Designing a minibinder for the RimO N-terminal domain

The target is the MTTase N-terminal domain of ribosomal protein uS12 methylthiotransferase RimO from Campylobacter jejuni subsp. jejuni serotype O:2.

Target sequence: SKLYLMSLGCNKNLVDSEIMLGHLSAYELCDEPSKADVLIVNTCGFIDSAKKESINAILDLHEQRKKDSLLVVTGCLMQRYREELMKELPEVDLFTGVGDYERIDEMILKKTN

Starting binder: PSEEEERRRIELALRNARVLYTILRRDNPGPEDEERILAMVFDLLRDRLGDKAEEALEIFKSQ

The predicted pose of the binder on its target:
């Protein structure tokens, strides 16, 4: 399976993305959202412009992704605004928080089966 | 691009705008922030729609 990962914002999110990739080693990384089976957006909500960037990224990937792919949203924007995002973004298949990075593979498998 | 594709892009952009508005209003519930928040909504609409952003903003405000 192919994995597309987008890491937004600061160096801290980049480190968190590397942790998630360590738990997703069975996936082949790809650089084209339209070819990915799983797409992960590691969102940033530290400042208002990062919130805008994160929302744009989620919906851009939704537009580009193939129909049977899994769109996963995580990161601090998700952690802070879970209820609002879940209500307004029904196209997202899986919302996870910053505490879930070490279980990300298990959570993805549960959603696909 | 077809008129149907353009309409779909506008609809998606308006949903993006609604999400942004909702989360910014949660953190800034007072009326004094409304103009600033709508400016950020407009910036998002420009990012996605370019020249159609002003029209989209009027639709957003009517919702």
């Amino acid at each position: 399976s192919k994995l597309y990962l987008m890491s937004l914002g600061c160096n801290k999110n980049l480190v968190d993305s590397e942790i998630m990739l360590g738990h997703l080693s069975a996936y082949e990384l790809c650089d084209e959202p339209s070819k990915a089976d799983v797409l992960i957006v590691n969102t940033c909500g530290f400042i208002d412009s990062a919130k805008k960037e994160s929302i744009n990224a989620i919906l851009d990937l939704h537009e580009q992704r193939k129909k049977d792919s899994l769109l996963v949203v995580t990161g601090c924007l998700m952690q802070r605004y879970r209820e609002e995002l879940m209500k307004e973004l029904p196209e997202v298949d899986l919302f996870t928080g910053v505490g879930d990075y070490e279980r990300i593979d298990e959570m993805i498998l549960k959603k696909t089966n | 691009p077809s008129e149907e594709e353009e309409r779909r892009r506008i609809e998606l952009a308006l949903r993006n705008a609604r999400v942004l508005y909702t989360i910014l209003r949660r953190d800034n519930p007072g009326p004094e922030d409304e103009e600033r928040i709508l400016a950020m909504v407009f910036d998002l609409l420009r990012d996605r729609l370019g020249d159609k952003a002003e029209e989209a903003l009027e639709i957003f405000k009517s919702q």

All structures and outcomes here are computed predictions, with no experimental measurements behind them.

1. Q: What do the binder swaps N16K+D47E do? Asn16, in helix 1, rests against target Ile55 and Leu59, while Asp47, in helix 2, forms a salt bridge with target Lys52. A: Predicted affinity rises sharply, and both swaps are kept. Lys16 retains the packing, hydrogen-bonds to target Asn56 and pairs with target Asp60; Glu47 preserves the Lys52 bridge. The added polar contacts may explain the gain, though neither swap is tested alone.

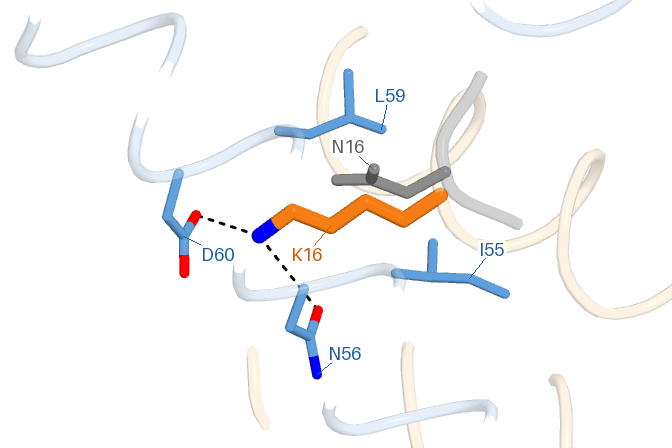
N16K, with the old side chain gray, the new one orange, and target Ile55, Asn56, Leu59 and Asp60 blue. In every panel, a dashed line is a polar contact in that particular model; a bond that most other predictions lack is treated as absent in the text.

2. Q: How does R26E+D27K compare with the best design so far? In helix 1, Arg26 pairs with target Glu84 and bonds to the backbone of target Arg80; Asp27 engages target Arg80 and Tyr81. A: The mutant is a poorer predicted binder. Those salt bridges and hydrogen bonds disappear, and Glu26 sits beside target Glu84, probably repelling it.

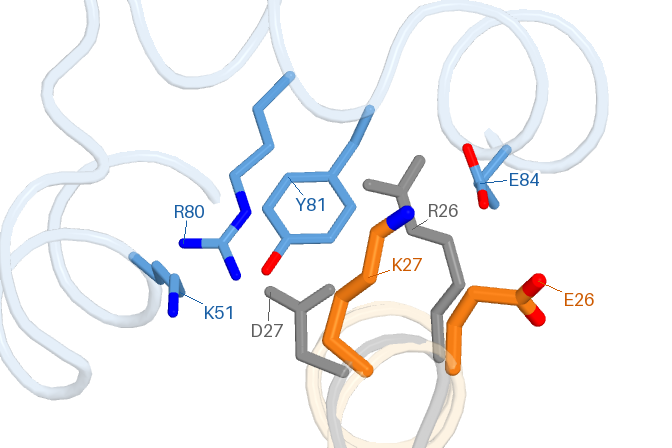
R26E+D27K beside target Lys51, Arg80, Tyr81 and Glu84.

3. Q: What follows from K16Y+V41I? Lys16 contacts target Ile55, Asn56, Leu59 and Asp60; Val41, in helix 2, has no lasting target contact. A: The modelled interaction gets stronger, making this the best design so far. Tyr16 lies against target Ile55, Ile58, Leu59 and Leu89 and hydrogen-bonds to target Glu91. Covering this hydrophobic patch with a ring plausibly outweighs the lost salt bridge. Ile41 stays out of the interface.

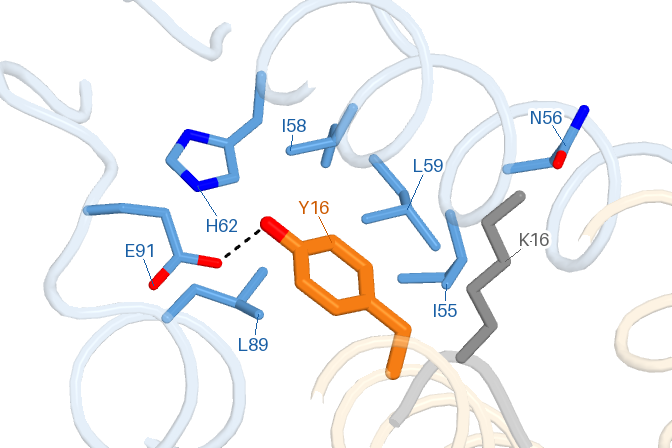
K16Y among target Ile55, Ile58, Leu59, Leu89 and Glu91.

4. Q: How does Y16R+I23V fare? Tyr16 covers the hydrophobic patch, and Ile23, further along helix 1, meets target Lys51, Leu77 and Tyr81. A: Predicted affinity falls steeply. Arg16 pairs with target Asp60 and Glu63 but leaves most of the patch, and Val23 loses Leu77. The new salt bridges apparently cannot replace the packing.

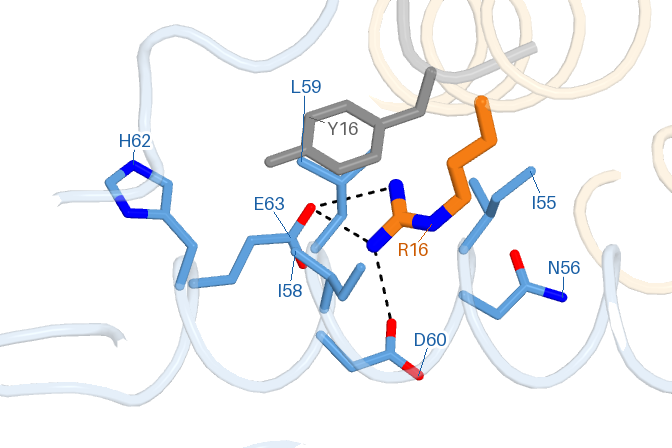
Y16R near target Asn56, Leu59, Asp60 and Glu63.

5. Q: What about L12H+R48K? Leu12, in helix 1, touches target Leu59 and His62. Arg48, in helix 2, contacts target Asn56 and Leu59 and bridges to target Asp60 and Glu63. A: The calculation strongly disfavors it. His12 keeps the same neighbours, while Lys48 loses Glu63. A polar ring may suit Leu59 less than leucine does, but the contacts hardly explain so large a drop.

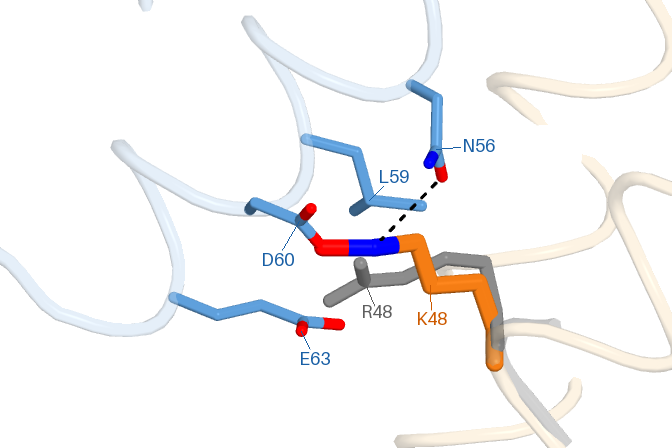
R48K beside target Asn56, Leu59, Asp60 and Glu63.

6. Q: What happens with R9A+Y16K? Arg9, in helix 1, only grazes target Glu63, while Tyr16 spans the patch and bonds to target Glu91. A: The pair is expected to reduce affinity. Ala9 makes no lasting contact, and Lys16 returns to target Asn56 and Asp60, giving up target Ile58, Leu89 and Glu91. Since binder Ile41 remains, this points to tyrosine as the source of mutant 3's gain.

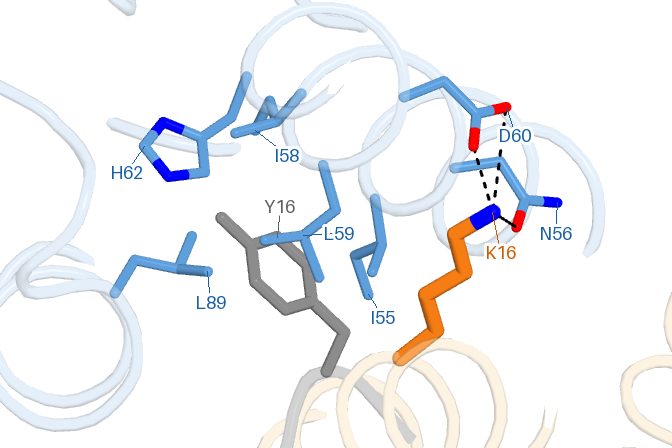
Y16K near target Ile55, Asn56, Leu59 and Asp60.

7. Q: Where does A13I+D27S lead? Ala13, in helix 1, brushes target Leu59. Asp27 pairs with target Lys51 and Arg80 and bonds to target Tyr81, but lies near the target's negative Asp48. A: Predicted affinity is about unchanged, and the swaps are not kept. Both new side chains make only glancing contact. Relief from Asp48 repulsion may offset the lost bonds.

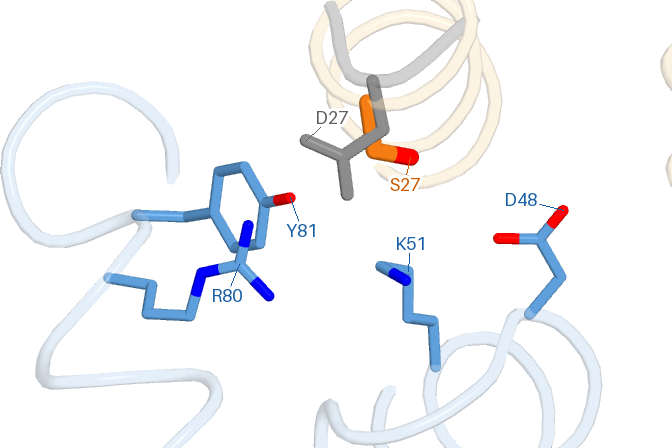
D27S beside target Asp48, Lys51, Arg80 and Tyr81.

8. Q: What is the effect of L20P+D27L? Leu20, within helix 1, rests on target Lys51, Lys52 and Ile55; Asp27 bonds to target Lys51, Arg80 and Tyr81. A: The modelled interaction gets much weaker. The binder shifts, Pro20 loses Lys51, and Leu27 touches Lys51 and Tyr81 without polar bonds. Proline probably distorts the helix, and leucine may be ill suited to charged surroundings.

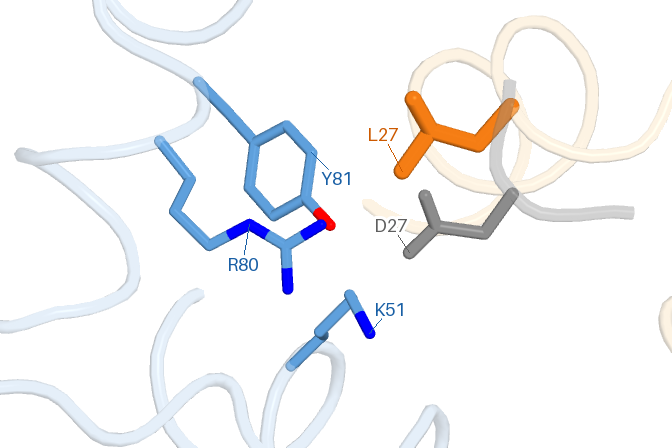
D27L beside target Lys51, Arg80 and Tyr81.

9. Q: How does I23V+R48Q compare? Ile23 meets target Lys51, Leu77 and Tyr81, and Arg48 pairs with target Asp60 and Glu63. A: The calculation shows no clear preference, so the best design so far stands. Val23 loses Leu77, while Gln48 hydrogen-bonds to target Asn56 and Asp60 and still touches target Leu59. Binder Arg8 takes over the Glu63 bridge, perhaps compensating. Valine's tolerance here suggests that Arg16 drove mutant 4's loss.

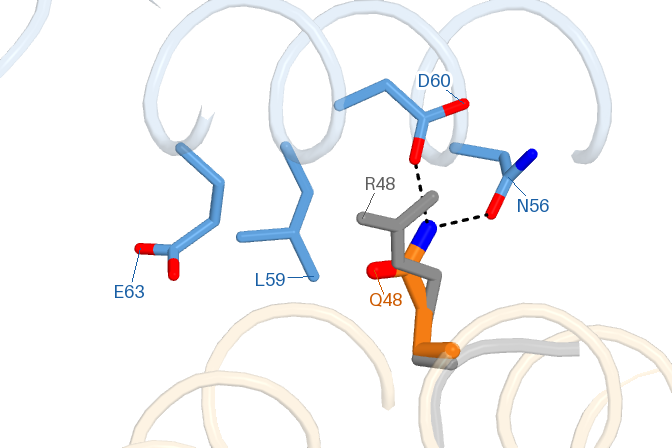
R48Q beside target Asn56, Leu59, Asp60 and Glu63.

10. Q: What does L20D+R48H do? Leu20 lies across target Lys51, Lys52 and Ile55, and Arg48 reaches target Asn56, Leu59, Asp60 and Glu63. A: This is a far poorer predicted binder. Both new residues scarcely reach the target, and binder Tyr16 loses Ile55. A short, charged aspartate is probably a poor substitute for leucine's nonpolar surface, and histidine may add to the loss.

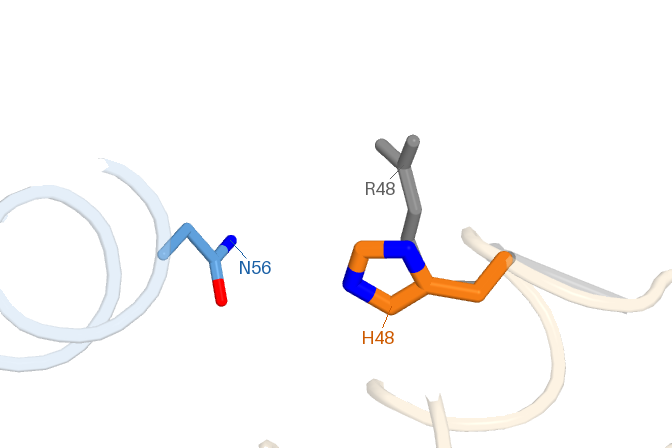
R48H near target Asn56, with the old binder overlaid on the new pose.

11. Q: What comes of Y16Q+R48Q? Tyr16 occupies the hydrophobic patch, and Arg48 bridges to target Asp60 and Glu63. A: Predicted affinity falls. Gln16 bonds to target Asp60 and the Asn56 backbone but keeps only Leu59 of the patch; Gln48 just skims Asn56. Since mutant 9 tolerates R48Q, the missing ring is the likelier cause.

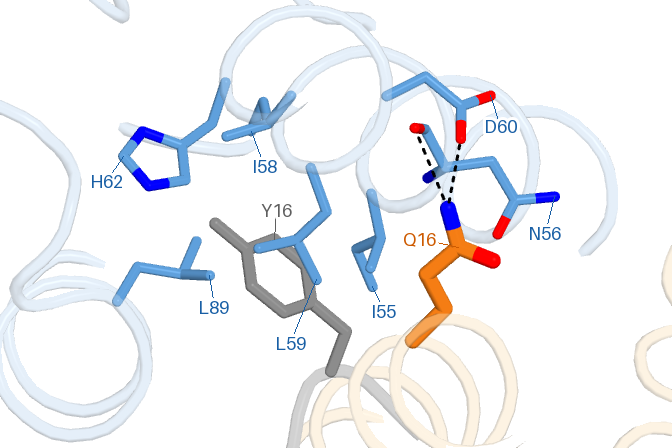
Y16Q near target Ile55, Asn56, Leu59 and Asp60.

12. Q: How does R9N+Y16M perform? Arg9 lightly touches target Glu63, while Tyr16 contacts the patch and target Glu91. A: It is disfavored by the calculation. Asn9 has no stable contact, and Met16 meets only target Asn56 and Leu59. Hydrophobicity alone seems insufficient without tyrosine's shape or hydroxyl.

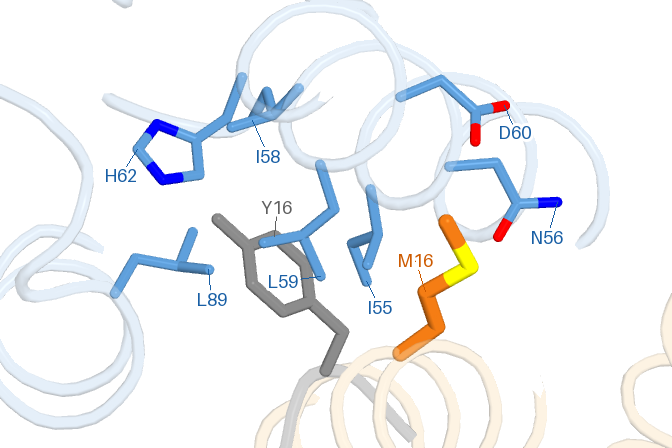
Y16M near target Ile55, Asn56, Ile58, Leu59 and Leu89.

13. Q: And L12V+D27N? Leu12 sits against target Leu59 and His62, and Asp27 bonds to target Lys51, Arg80 and Tyr81. A: The modelled interaction gets weaker. Both replacements make only faint contact. Because mutant 7 loses the same Asp27 bonds without clear cost, valine's shorter reach is the more plausible reason.

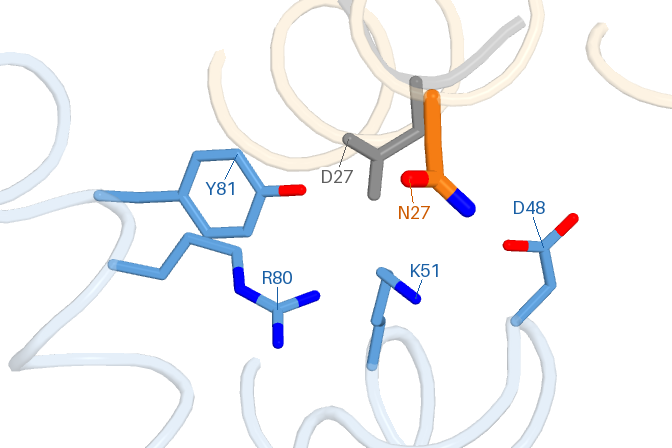
D27N beside target Asp48, Lys51, Arg80 and Tyr81.

14. Q: What results from Y16R+R48Q? Tyr16 covers the patch, and Arg48 pairs with target Asp60 and Glu63. A: The swaps are expected to reduce affinity greatly. Arg16 contacts target Asn56, Leu59 and Asp60, Gln48 hardly engages, and binder Leu12 loses its packing. As in mutant 4, arginine seems to cost both the ring's contacts and those of Leu12.

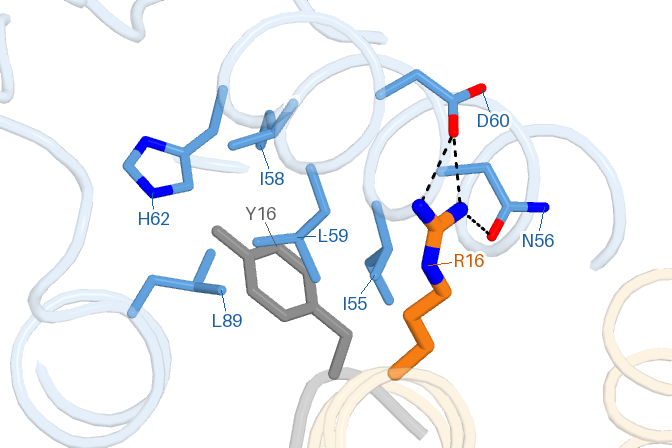
Y16R near target Ile55, Asn56, Leu59 and Asp60.

15. Q: What happens with T22K+R48N? Thr22, in helix 1, grazes target Glu84; Arg48 contacts target Asn56, Leu59, Asp60 and Glu63. A: Predicted affinity stays roughly level, and neither swap is kept. Asn48 retains Asn56 and Leu59, Lys22 pairs with target Glu88, and binder Arg8 picks up Glu63. The new salt bridges may balance those lost.

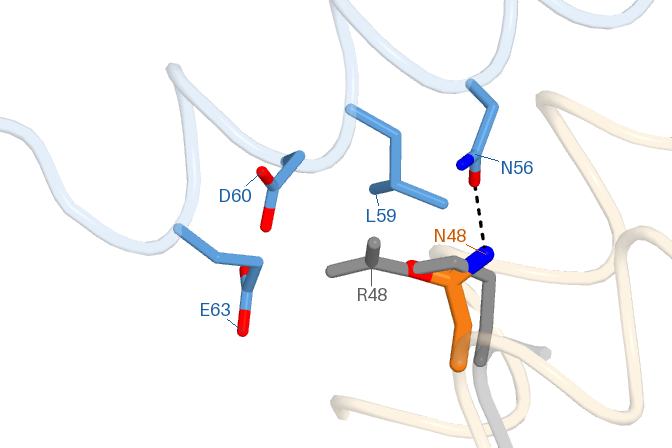
R48N beside target Asn56, Leu59, Asp60 and Glu63.

16. Q: How does L24Y+D27L fare? Leu24, in helix 1, touches target Asp48 and Lys51, and Asp27 bonds to target Lys51, Arg80 and Tyr81. A: The mutant is a much poorer predicted binder. Tyr24 bonds to the Asp48 backbone but loses Lys51, Leu27 touches only Lys51, and packing thins along helix 1. Tyrosine's bulk, leucine among charges, or both could be responsible.

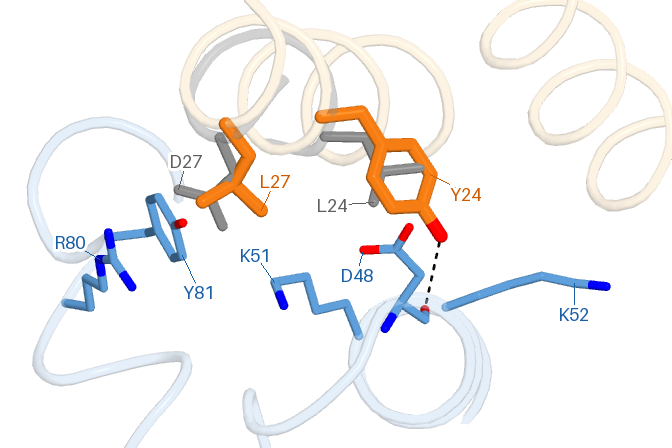
L24Y+D27L near target Asp48, Lys51, Lys52, Arg80 and Tyr81.

The best design overall is mutant 3, carrying N16Y+V41I+D47E relative to the start. It is a far better predicted binder than the starting design, with a confidently modelled interface.

Final binder: PSEEEERRRIELALRYARVLYTILRRDNPGPEDEERILAMIFDLLRERLGDKAEEALEIFKSQ

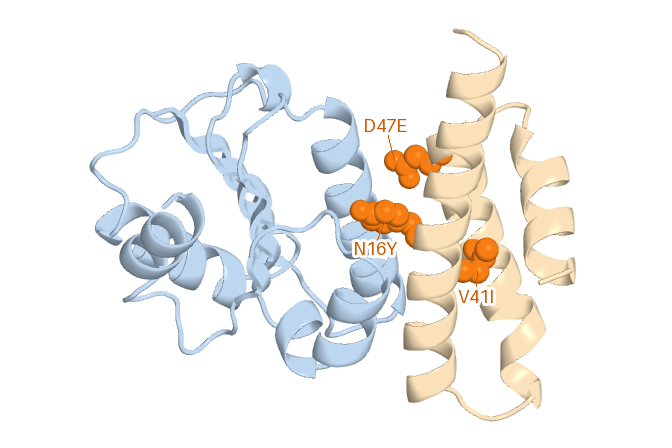
The final complex, with the target pale blue, the binder pale orange and side chains that differ from the start as orange spheres.

The predictions favor tyrosine at binder position 16, covering target Ile55, Ile58, Leu59 and Leu89 and bonding to target Glu91. They also appear to favor leucines at binder positions 12 and 20, which extend the nonpolar face on either side. Because the swaps come in pairs, these assignments are inferences.

The surrounding positions allow more variety. Binder position 23 accepts isoleucine or valine, and position 27 aspartate or serine. At position 48, arginine suits target Asp60 and Glu63, though glutamine or asparagine is tolerated in mutants that keep its Asn56 and Leu59 contacts and gain a salt bridge elsewhere.

The calculations disfavor mutants that trade the binder's Tyr16 for a flexible side chain, especially arginine, or that reverse the charges at 26 and 27 together. They also disfavor those carrying histidine or valine at 12, proline or aspartate at 20, tyrosine at 24, leucine at 27, or lysine or histidine at 48. Overall, they favor preserving the hydrophobic packing over exchanging it for salt bridges.